# Mutating a minibinder against a conifer UspA domain

The binder covers an exposed β-strand near the C-terminus of its target, a UspA domain-containing protein from Conifers II, along with the helices and loops on either side. Nothing here has been tested at the bench: the structures and all effects on binding are computed.

Target sequence: MMEGVKGRRVLVAVDVSEQSMHALKWAVDNLQLSSADTLILCHAKRLPAAYEGLGGPGFLLTPEVSLSLEKYVDRIAEDVMNKAREICSGSQVKVEEEIVKGDARESLCEAVQKFEADFLVIGSHGYGTIKRSFLGSVSDYCAHHAKCPVLIVKKPHHH

Starting binder, 93 residues: MSEPIVSTELLEKLLEHFDVVAIHRYPDGSVSLILLYNGPLAQFQEALEKMREGRKLELSVKYDPERGIKQFQLTADTLEEARAFAERAIAAL

Predicted complex (target, then binder):
Amino acid sequence: MMEGVKGRRVLVAVDVSEQSMHALKWAVDNLQLSSADTLILCHAKRLPAAYEGLGGPGFLLTPEVSLSLEKYVDRIAEDVMNKAREICSGSQVKVEEEIVKGDARESLCEAVQKFEADFLVIGSHGYGTIKRSFLGSVSDYCAHHAKCPVLIVKKPHHH
Amino acid sequence: MSEPIVSTELLEKLLEHFDVVAIHRYPDGSVSLILLYNGPLAQFQEALEKMREGRKLELSVKYDPERGIKQFQLTADTLEEARAFAERAIAAL
């Protein structure tokens, strides 16, 4: 075991989208990650837009509805991490799993500093992006605000 | 006040042509752009020849067929240089 070998801390933003999972696989396959490196799987836990409308001003959240929404969000986060873990399973890299709460744009940029990431890997699009553009709002925000290098990985659109 | 390295519009155009875009601004104001192309080697080689015709940029090219790496890389002293490089790389493809 080599003491003093300084590895890289790579934060990868993951969500339910195929784009985020492709970016994670790209990182595993292309960054030459070793046992000295740490791959930080980071998921921003938030309600989908449809559920956020239910919790907006003037909407009454009962304890039962609030608990159901929390369980739904927790189940999504678990599914995301299960899929991400599978992608990492063939690598010798150390894997950390981190869940942050709030808007993905701000929480991922804050996560870079909080988890001492050397750089951020993010897919060009995330969950809920319907536009036919090549750039989603989260990746665009992180490219402009994160205080580390940002690698934006595009899932090929079938060449 | 920090300015964006590239506009949202330019970043979107880069992602139309490149499969990975890496962006960093250093504290001294210099800017790094890495543009990784996963498309056909022949198209990358044509783009590389067009990029060389400019002769005004220190161009770093990495090609590693074992890892499939084909990329253009620049560390520019100014945002203007970085933006010009991005536009040239788009035009070359």

The binder's first strand pairs with the target's Val150 to Lys154, and its first helix lies across the target's Phe134, Leu135 and Asp140. The target's His144 lies on one flank, and its Trp26 and Gln32 on the other. Each step mutates the binder, starting from the running best; residues numbered above 100 always belong to the target.

1. We begin with aspartate in place of Glu16, a first-helix residue that rests against Phe134 and makes a backbone hydrogen bond to Lys154. Engineered into the running best, the mutation is predicted to preserve binding, and the starting design stays. The shorter aspartate leaves Phe134 but keeps the bond, suggesting that this side-chain contact contributes little.

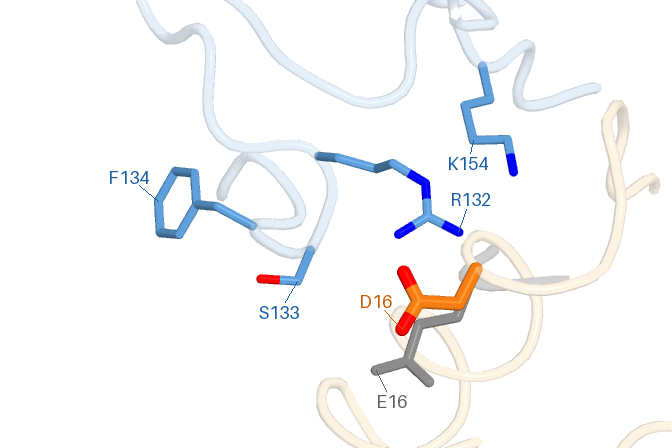
Aspartate in place of Glu16 near the target's Phe134 and Lys154, with the old side chain gray, the new one orange and target residues blue. In every panel, a dashed line is a polar contact in that particular model; the discussion ignores those that don't recur across predictions.

2. Two loop positions change: leucine in place of Pro4, which lies against His144, and glutamine in place of Asp19, whose backbone pairs with Lys154. Given these, the variant is expected to fall short of the running best. Both contacts survive and Val20 reaches Leu151, but Leu11 loses Ile152. Removing proline's rigidity, or a negative charge near a lysine, could be responsible.

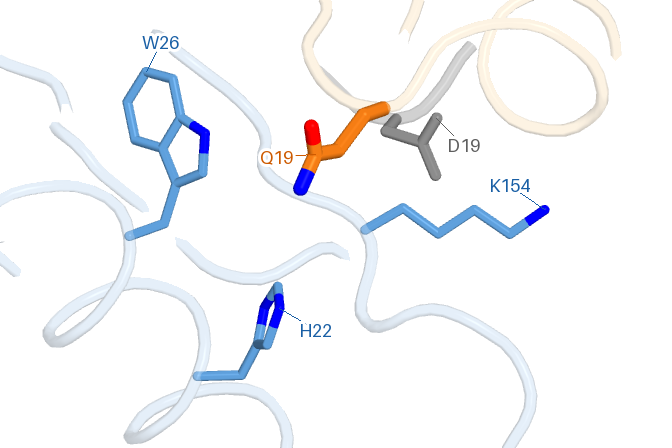
Glutamine in place of Asp19, with the target's Trp26 and Lys154.

3. Next is glutamine in place of Ile23, which pairs backbone to backbone with Val150. Predicted affinity is sharply diminished, and the model cannot place the binder reliably. Glutamine has the same backbone groups, so the hydrophobic, β-branched side chain probably matters for holding the strand in position.

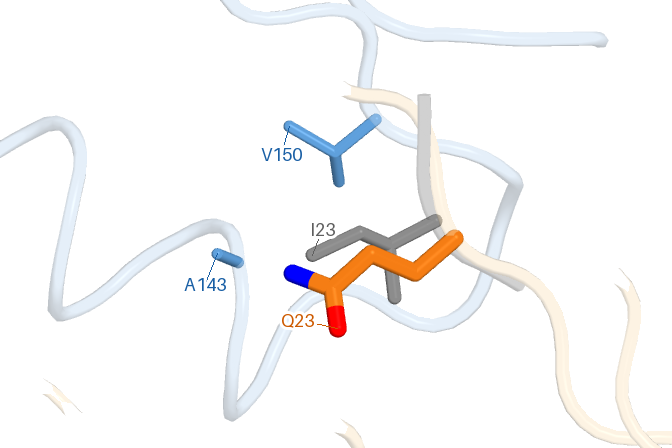
Glutamine in place of Ile23, laid onto the earlier pose beside the target's Ala143 and Val150.

4. On the second strand goes tyrosine in place of Leu36, which only grazes the target's Trp26. The computed binding call is a gain, and this becomes the running best. Tyr36 settles against the tryptophan, and the binder's Phe18 adds a backbone hydrogen bond to Lys154. The larger aromatic side chain probably fills a gap that leucine could barely span.

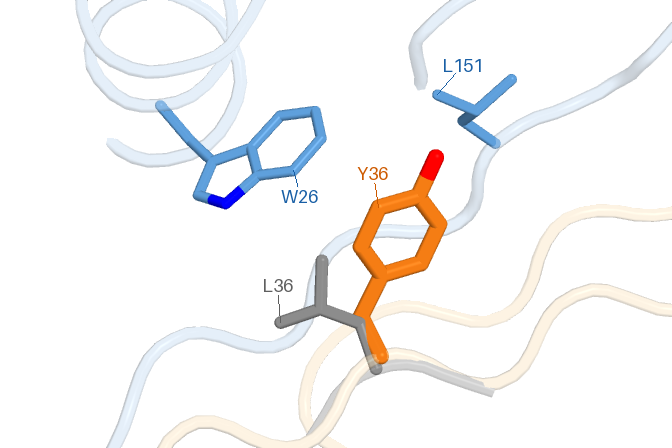
Tyrosine in place of Leu36, with the target's Trp26 and Leu151.

5. This step combines glutamine in place of Glu12, glycine in place of Ile23 and threonine in place of His24. Glu12 contacts Leu135 from the helix, Ile23 pairs with Val150, and His24 rests against Cys148 and Pro149. I'd sum up the prediction as much worse. No dependable binding position emerges. After step 3 I suspect the loss of Ile23, especially as glycine favors strands poorly, but the mutations cannot be separated.

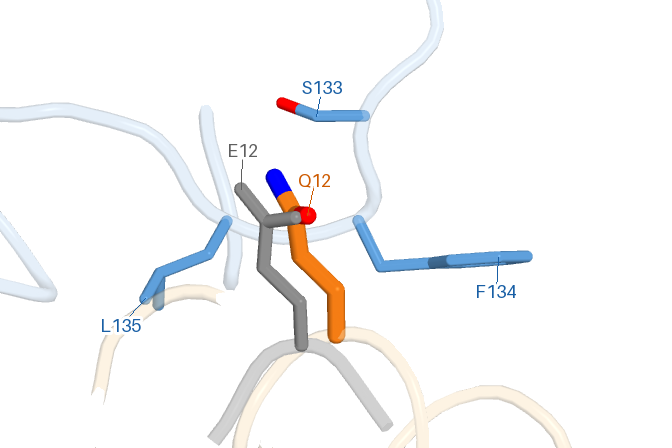
Glutamine in place of Glu12, laid onto the earlier pose by the target's Ser133, Phe134 and Leu135.

6. Now comes histidine in place of Leu11, where the first helix meets Leu135. Engineered into the running best, it greatly loosens modelled binding. The binder's placement becomes uncertain, plausibly because a flat, polar ring fits badly where two leucines met.

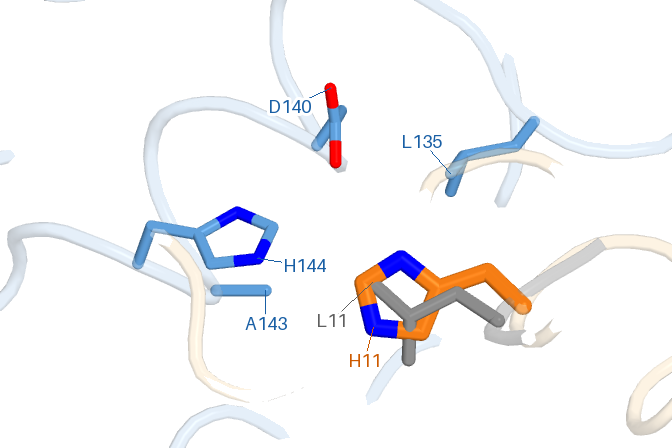
Histidine in place of Leu11, laid onto the earlier pose near the target's Leu135, Asp140 and His144.

7. Here we have valine in place of Ile5, alanine in place of Val21 and threonine in place of Ala22. Ile5 is a loop residue with no lasting target contact; in the strand, Val21 pairs with Ile152 and Ala22 touches Leu151. The variant is expected to fall far short of the running best. Yet both strand contacts persist, Val5 brushes His144, and Glu12 gains hydrogen bonds to Ser133 and Leu135. The contacts don't explain the drop, though alanine may weaken the strand, or threonine may suit its nonpolar neighbor poorly.

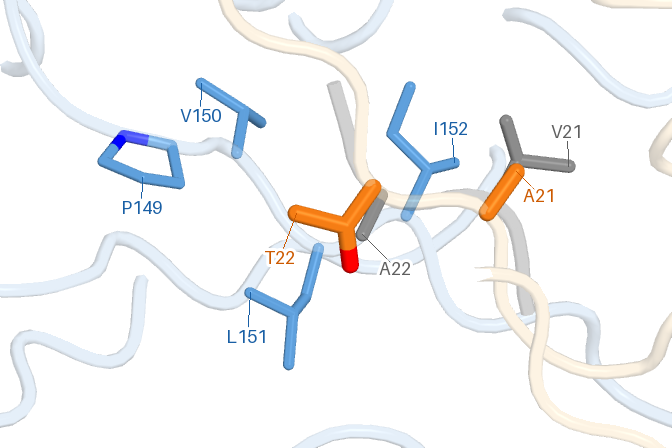
Alanine in place of Val21 and threonine in place of Ala22, along the target's Pro149 to Ile152.

8. Away from the interface, a loop takes proline in place of Glu58. Predicted affinity is retained, and the running best stands. The proline also stays clear of the target, and a new hydrogen bond from Glu12 to Ser133 makes no evident difference.

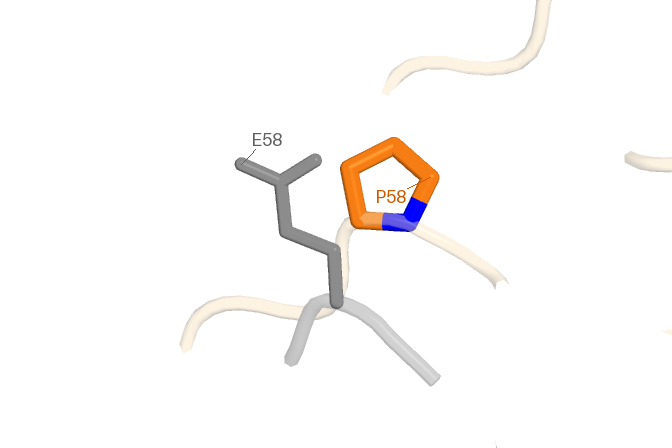
Proline in place of Glu58, with no target residue close enough to draw.

9. Proline in place of Glu58 returns, with glycine in place of Met1 and glutamate in place of Pro27, all at loop positions without steady target contact. The computed call is a gain, and all three carry forward. None engages the target, but the binder's Arg25 now hydrogen-bonds to His144 and the backbone of Ala143. Replacing the nearby Pro27 may let the strand's end adjust, though only Pro58 has been tried alone.

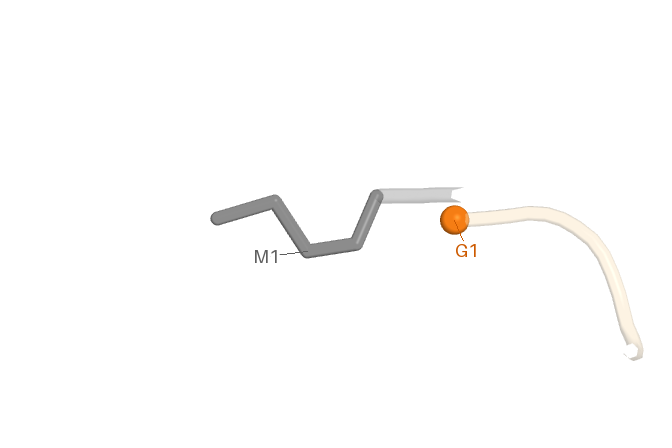
Glycine in place of Met1, with no target residue within drawing range.

10. We add glutamate in place of Gln43, Gln71 and Ala84, on the second helix, fourth strand and third helix, all off the interface. In a word, the prediction is worse. The glutamates remain out of contact, while Arg25 loses its hydrogen bond to His144. Any effect is presumably indirect, through charge or the binder's fold.

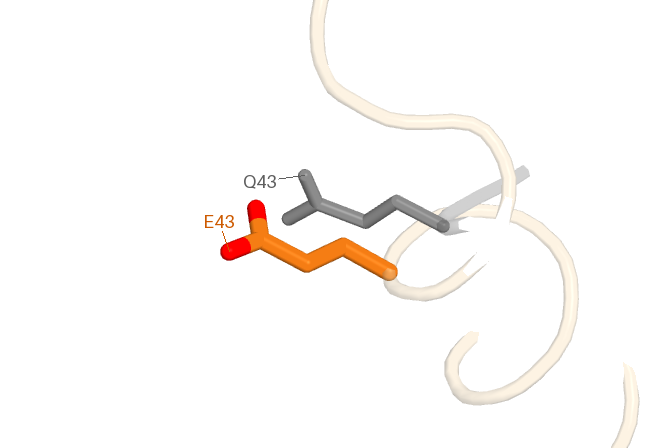
Glutamate in place of Gln43, with no target residue nearby.

11. Glutamate in place of Gln43 and Ala84 now accompanies proline in place of Leu59, a loop residue also clear of the target. Together they are predicted to preserve binding, so the running best stays. Contacts are unchanged. That casts suspicion on Glu71 in step 10, unless Pro59 compensates here.

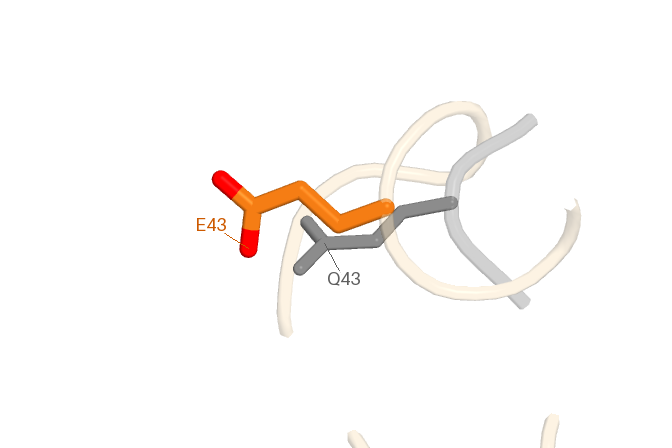
Glutamate in place of Gln43, too far from the target for any of its residues to appear.

12. This variant has glutamine in place of Leu15, asparagine in place of Glu16 and glycine in place of Ala22. Leu15 nestles among Phe134, Leu135 and Ile152, Glu16 touches Phe134, both bond through backbone to Lys154, and Ala22 meets Leu151. It is expected to fall far short of the running best. Gln15 trades its hydrophobic partners for contact with Lys154 and a hydrogen bond to Ile152's backbone, while Asn16 and Gly22 scarcely reach the target. The binder loosens around Asp140 and Ala143 while gaining contacts near Lys147. Polar bonds probably cannot replace the buried leucine, though the other mutations may contribute.

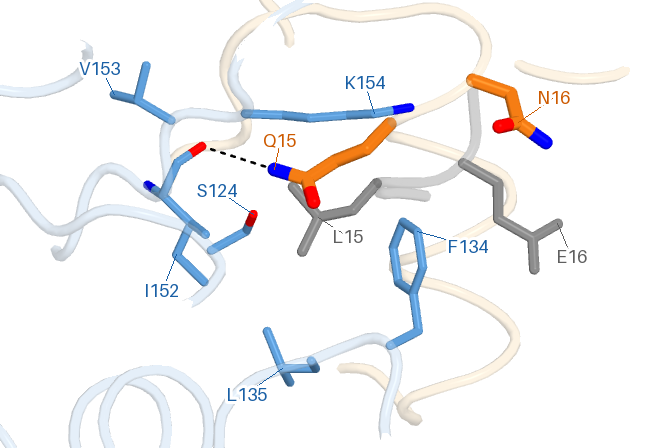
Glutamine in place of Leu15 and asparagine in place of Glu16, with the target's Phe134, Leu135, Ile152 and Lys154.

13. Aspartate in place of Glu16 and glycine in place of Ala22, at the contacts just described, join leucine in place of Asn38, a loop residue skimming the target's Trp26. Predicted affinity is diminished. All three new residues make only marginal contact, and Arg25 lets go of Ala143 and His144, though the binder's Arg67 reaches the target's Asn30. Since Asp16 was tolerated earlier, I suspect the glycine, which removes the methyl group facing Leu151.

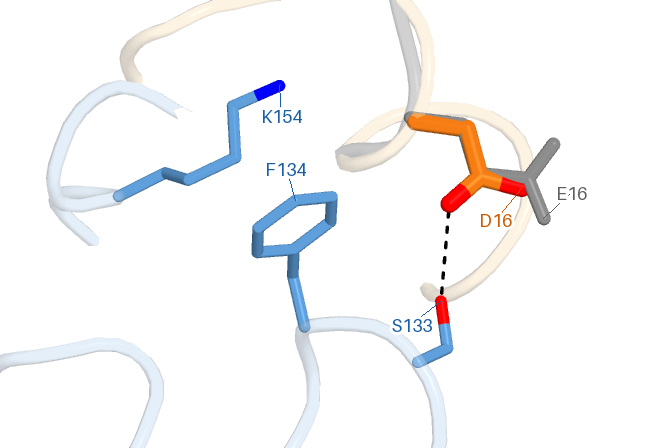
Aspartate in place of Glu16, with the target's Ser133, Phe134 and Lys154.

14. Next come histidine in place of Arg25, the strand residue bonded to Ala143 and His144, and lysine in place of Arg67, which grazes the target's Gln32 from a loop. The computed call is a gain, giving a new running best. His25 keeps the bond to Ala143's backbone and lies against His144 without hydrogen-bonding to it. Lys67 sits more closely against Gln32, and Asp19 forms a salt bridge with Lys154. A compact ring may seat more steadily than a flexible arginine, but either mutation could contribute.

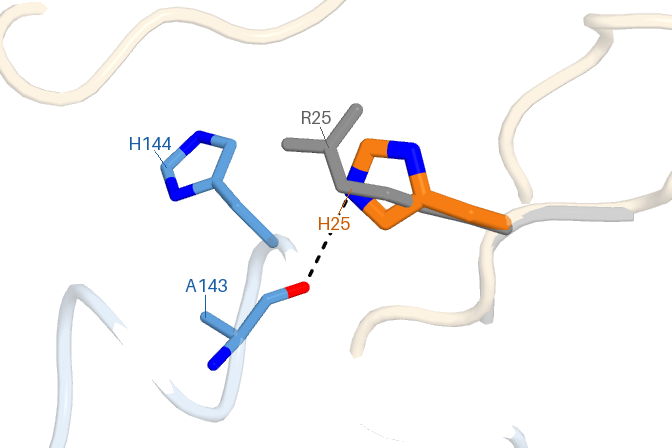
Histidine in place of Arg25, with the target's Ala143 and His144.

15. We take arginine in place of His25, at that same contact, with aspartate in place of Gly68 and alanine in place of Leu74, both fourth-strand residues off the interface. I'd sum up this prediction as much worse. Arg25 finds no lasting partner, Ile23 leaves Ala143, and Lys67 leaves the target's Gln32, although Leu11 regains Ile152. The fourth-strand mutations could also be disturbing the fold.

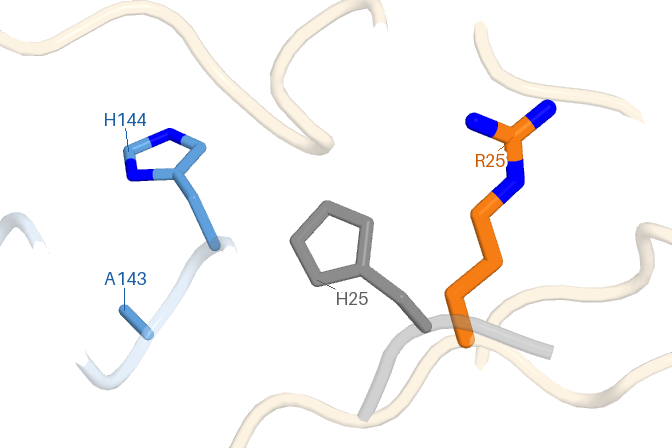
Arginine in place of His25, with the target's Ala143 and His144.

16. Arginine in place of His25 is now made alone, replacing the ring that meets Ala143 and His144. It greatly loosens modelled binding. The contact changes of step 15 recur, and the Asp19 salt bridge goes too, so this mutation could account for that step's decline by itself. Arginine did engage the target when the binder carried Arg67, so the strong preference for histidine may depend on Lys67, for reasons the contacts don't reveal.

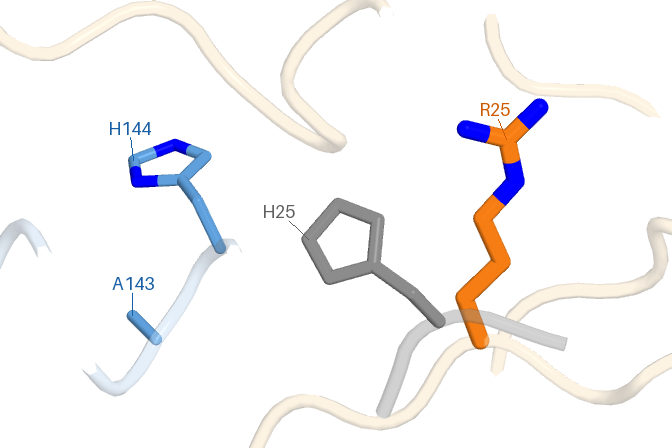
Arginine in place of His25 as a single mutation, beside the target's Ala143 and His144.

The best design overall is that of step 14, carrying Gly1, His25, Glu27, Tyr36, Pro58 and Lys67. Its interface is confidently modelled, and it is predicted to bind far better than the start.

Final binder: GSEPIVSTELLEKLLEHFDVVAIHHYEDGSVSLILYYNGPLAQFQEALEKMREGRKLPLSVKYDPEKGIKQFQLTADTLEEARAFAERAIAAL

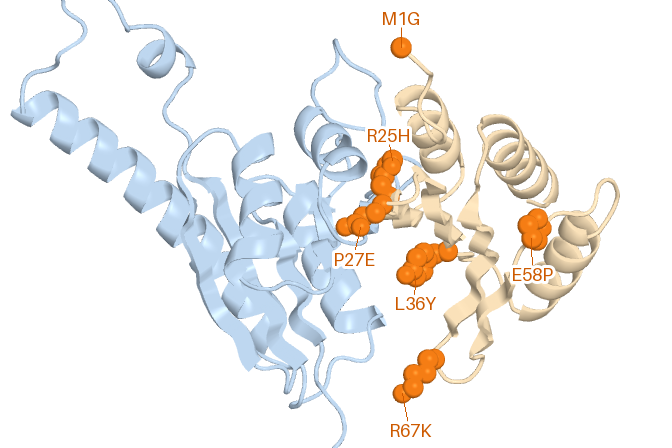
The final complex, with the target pale blue, the binder pale orange and side chains that differ from the start as orange spheres.

For this target, the predictions favor a binder strand paired with Val150, Ile152 and Lys154, keeping hydrophobic, β-branched residues at binder positions 21 and 23 and alanine at 22. They favor leucines at 11 and 15 over the target's Leu135, and an aromatic side chain at 36 against the target's Trp26. At 25 they favor histidine beside Ala143 and His144, at least with lysine at 67. Aspartate at 19 complements Lys154, and Thr8 holds its hydrogen bond to Asp140 but was never varied. The evidence for positions 15, 19, 21 and 22 comes only from combined mutations. Position 16 tolerates a shorter acid, and 58 a proline. Avoid polar replacements at the hydrophobic contacts and glycine in the pairing strand, and don't assume that an extra hydrogen bond means tighter predicted binding.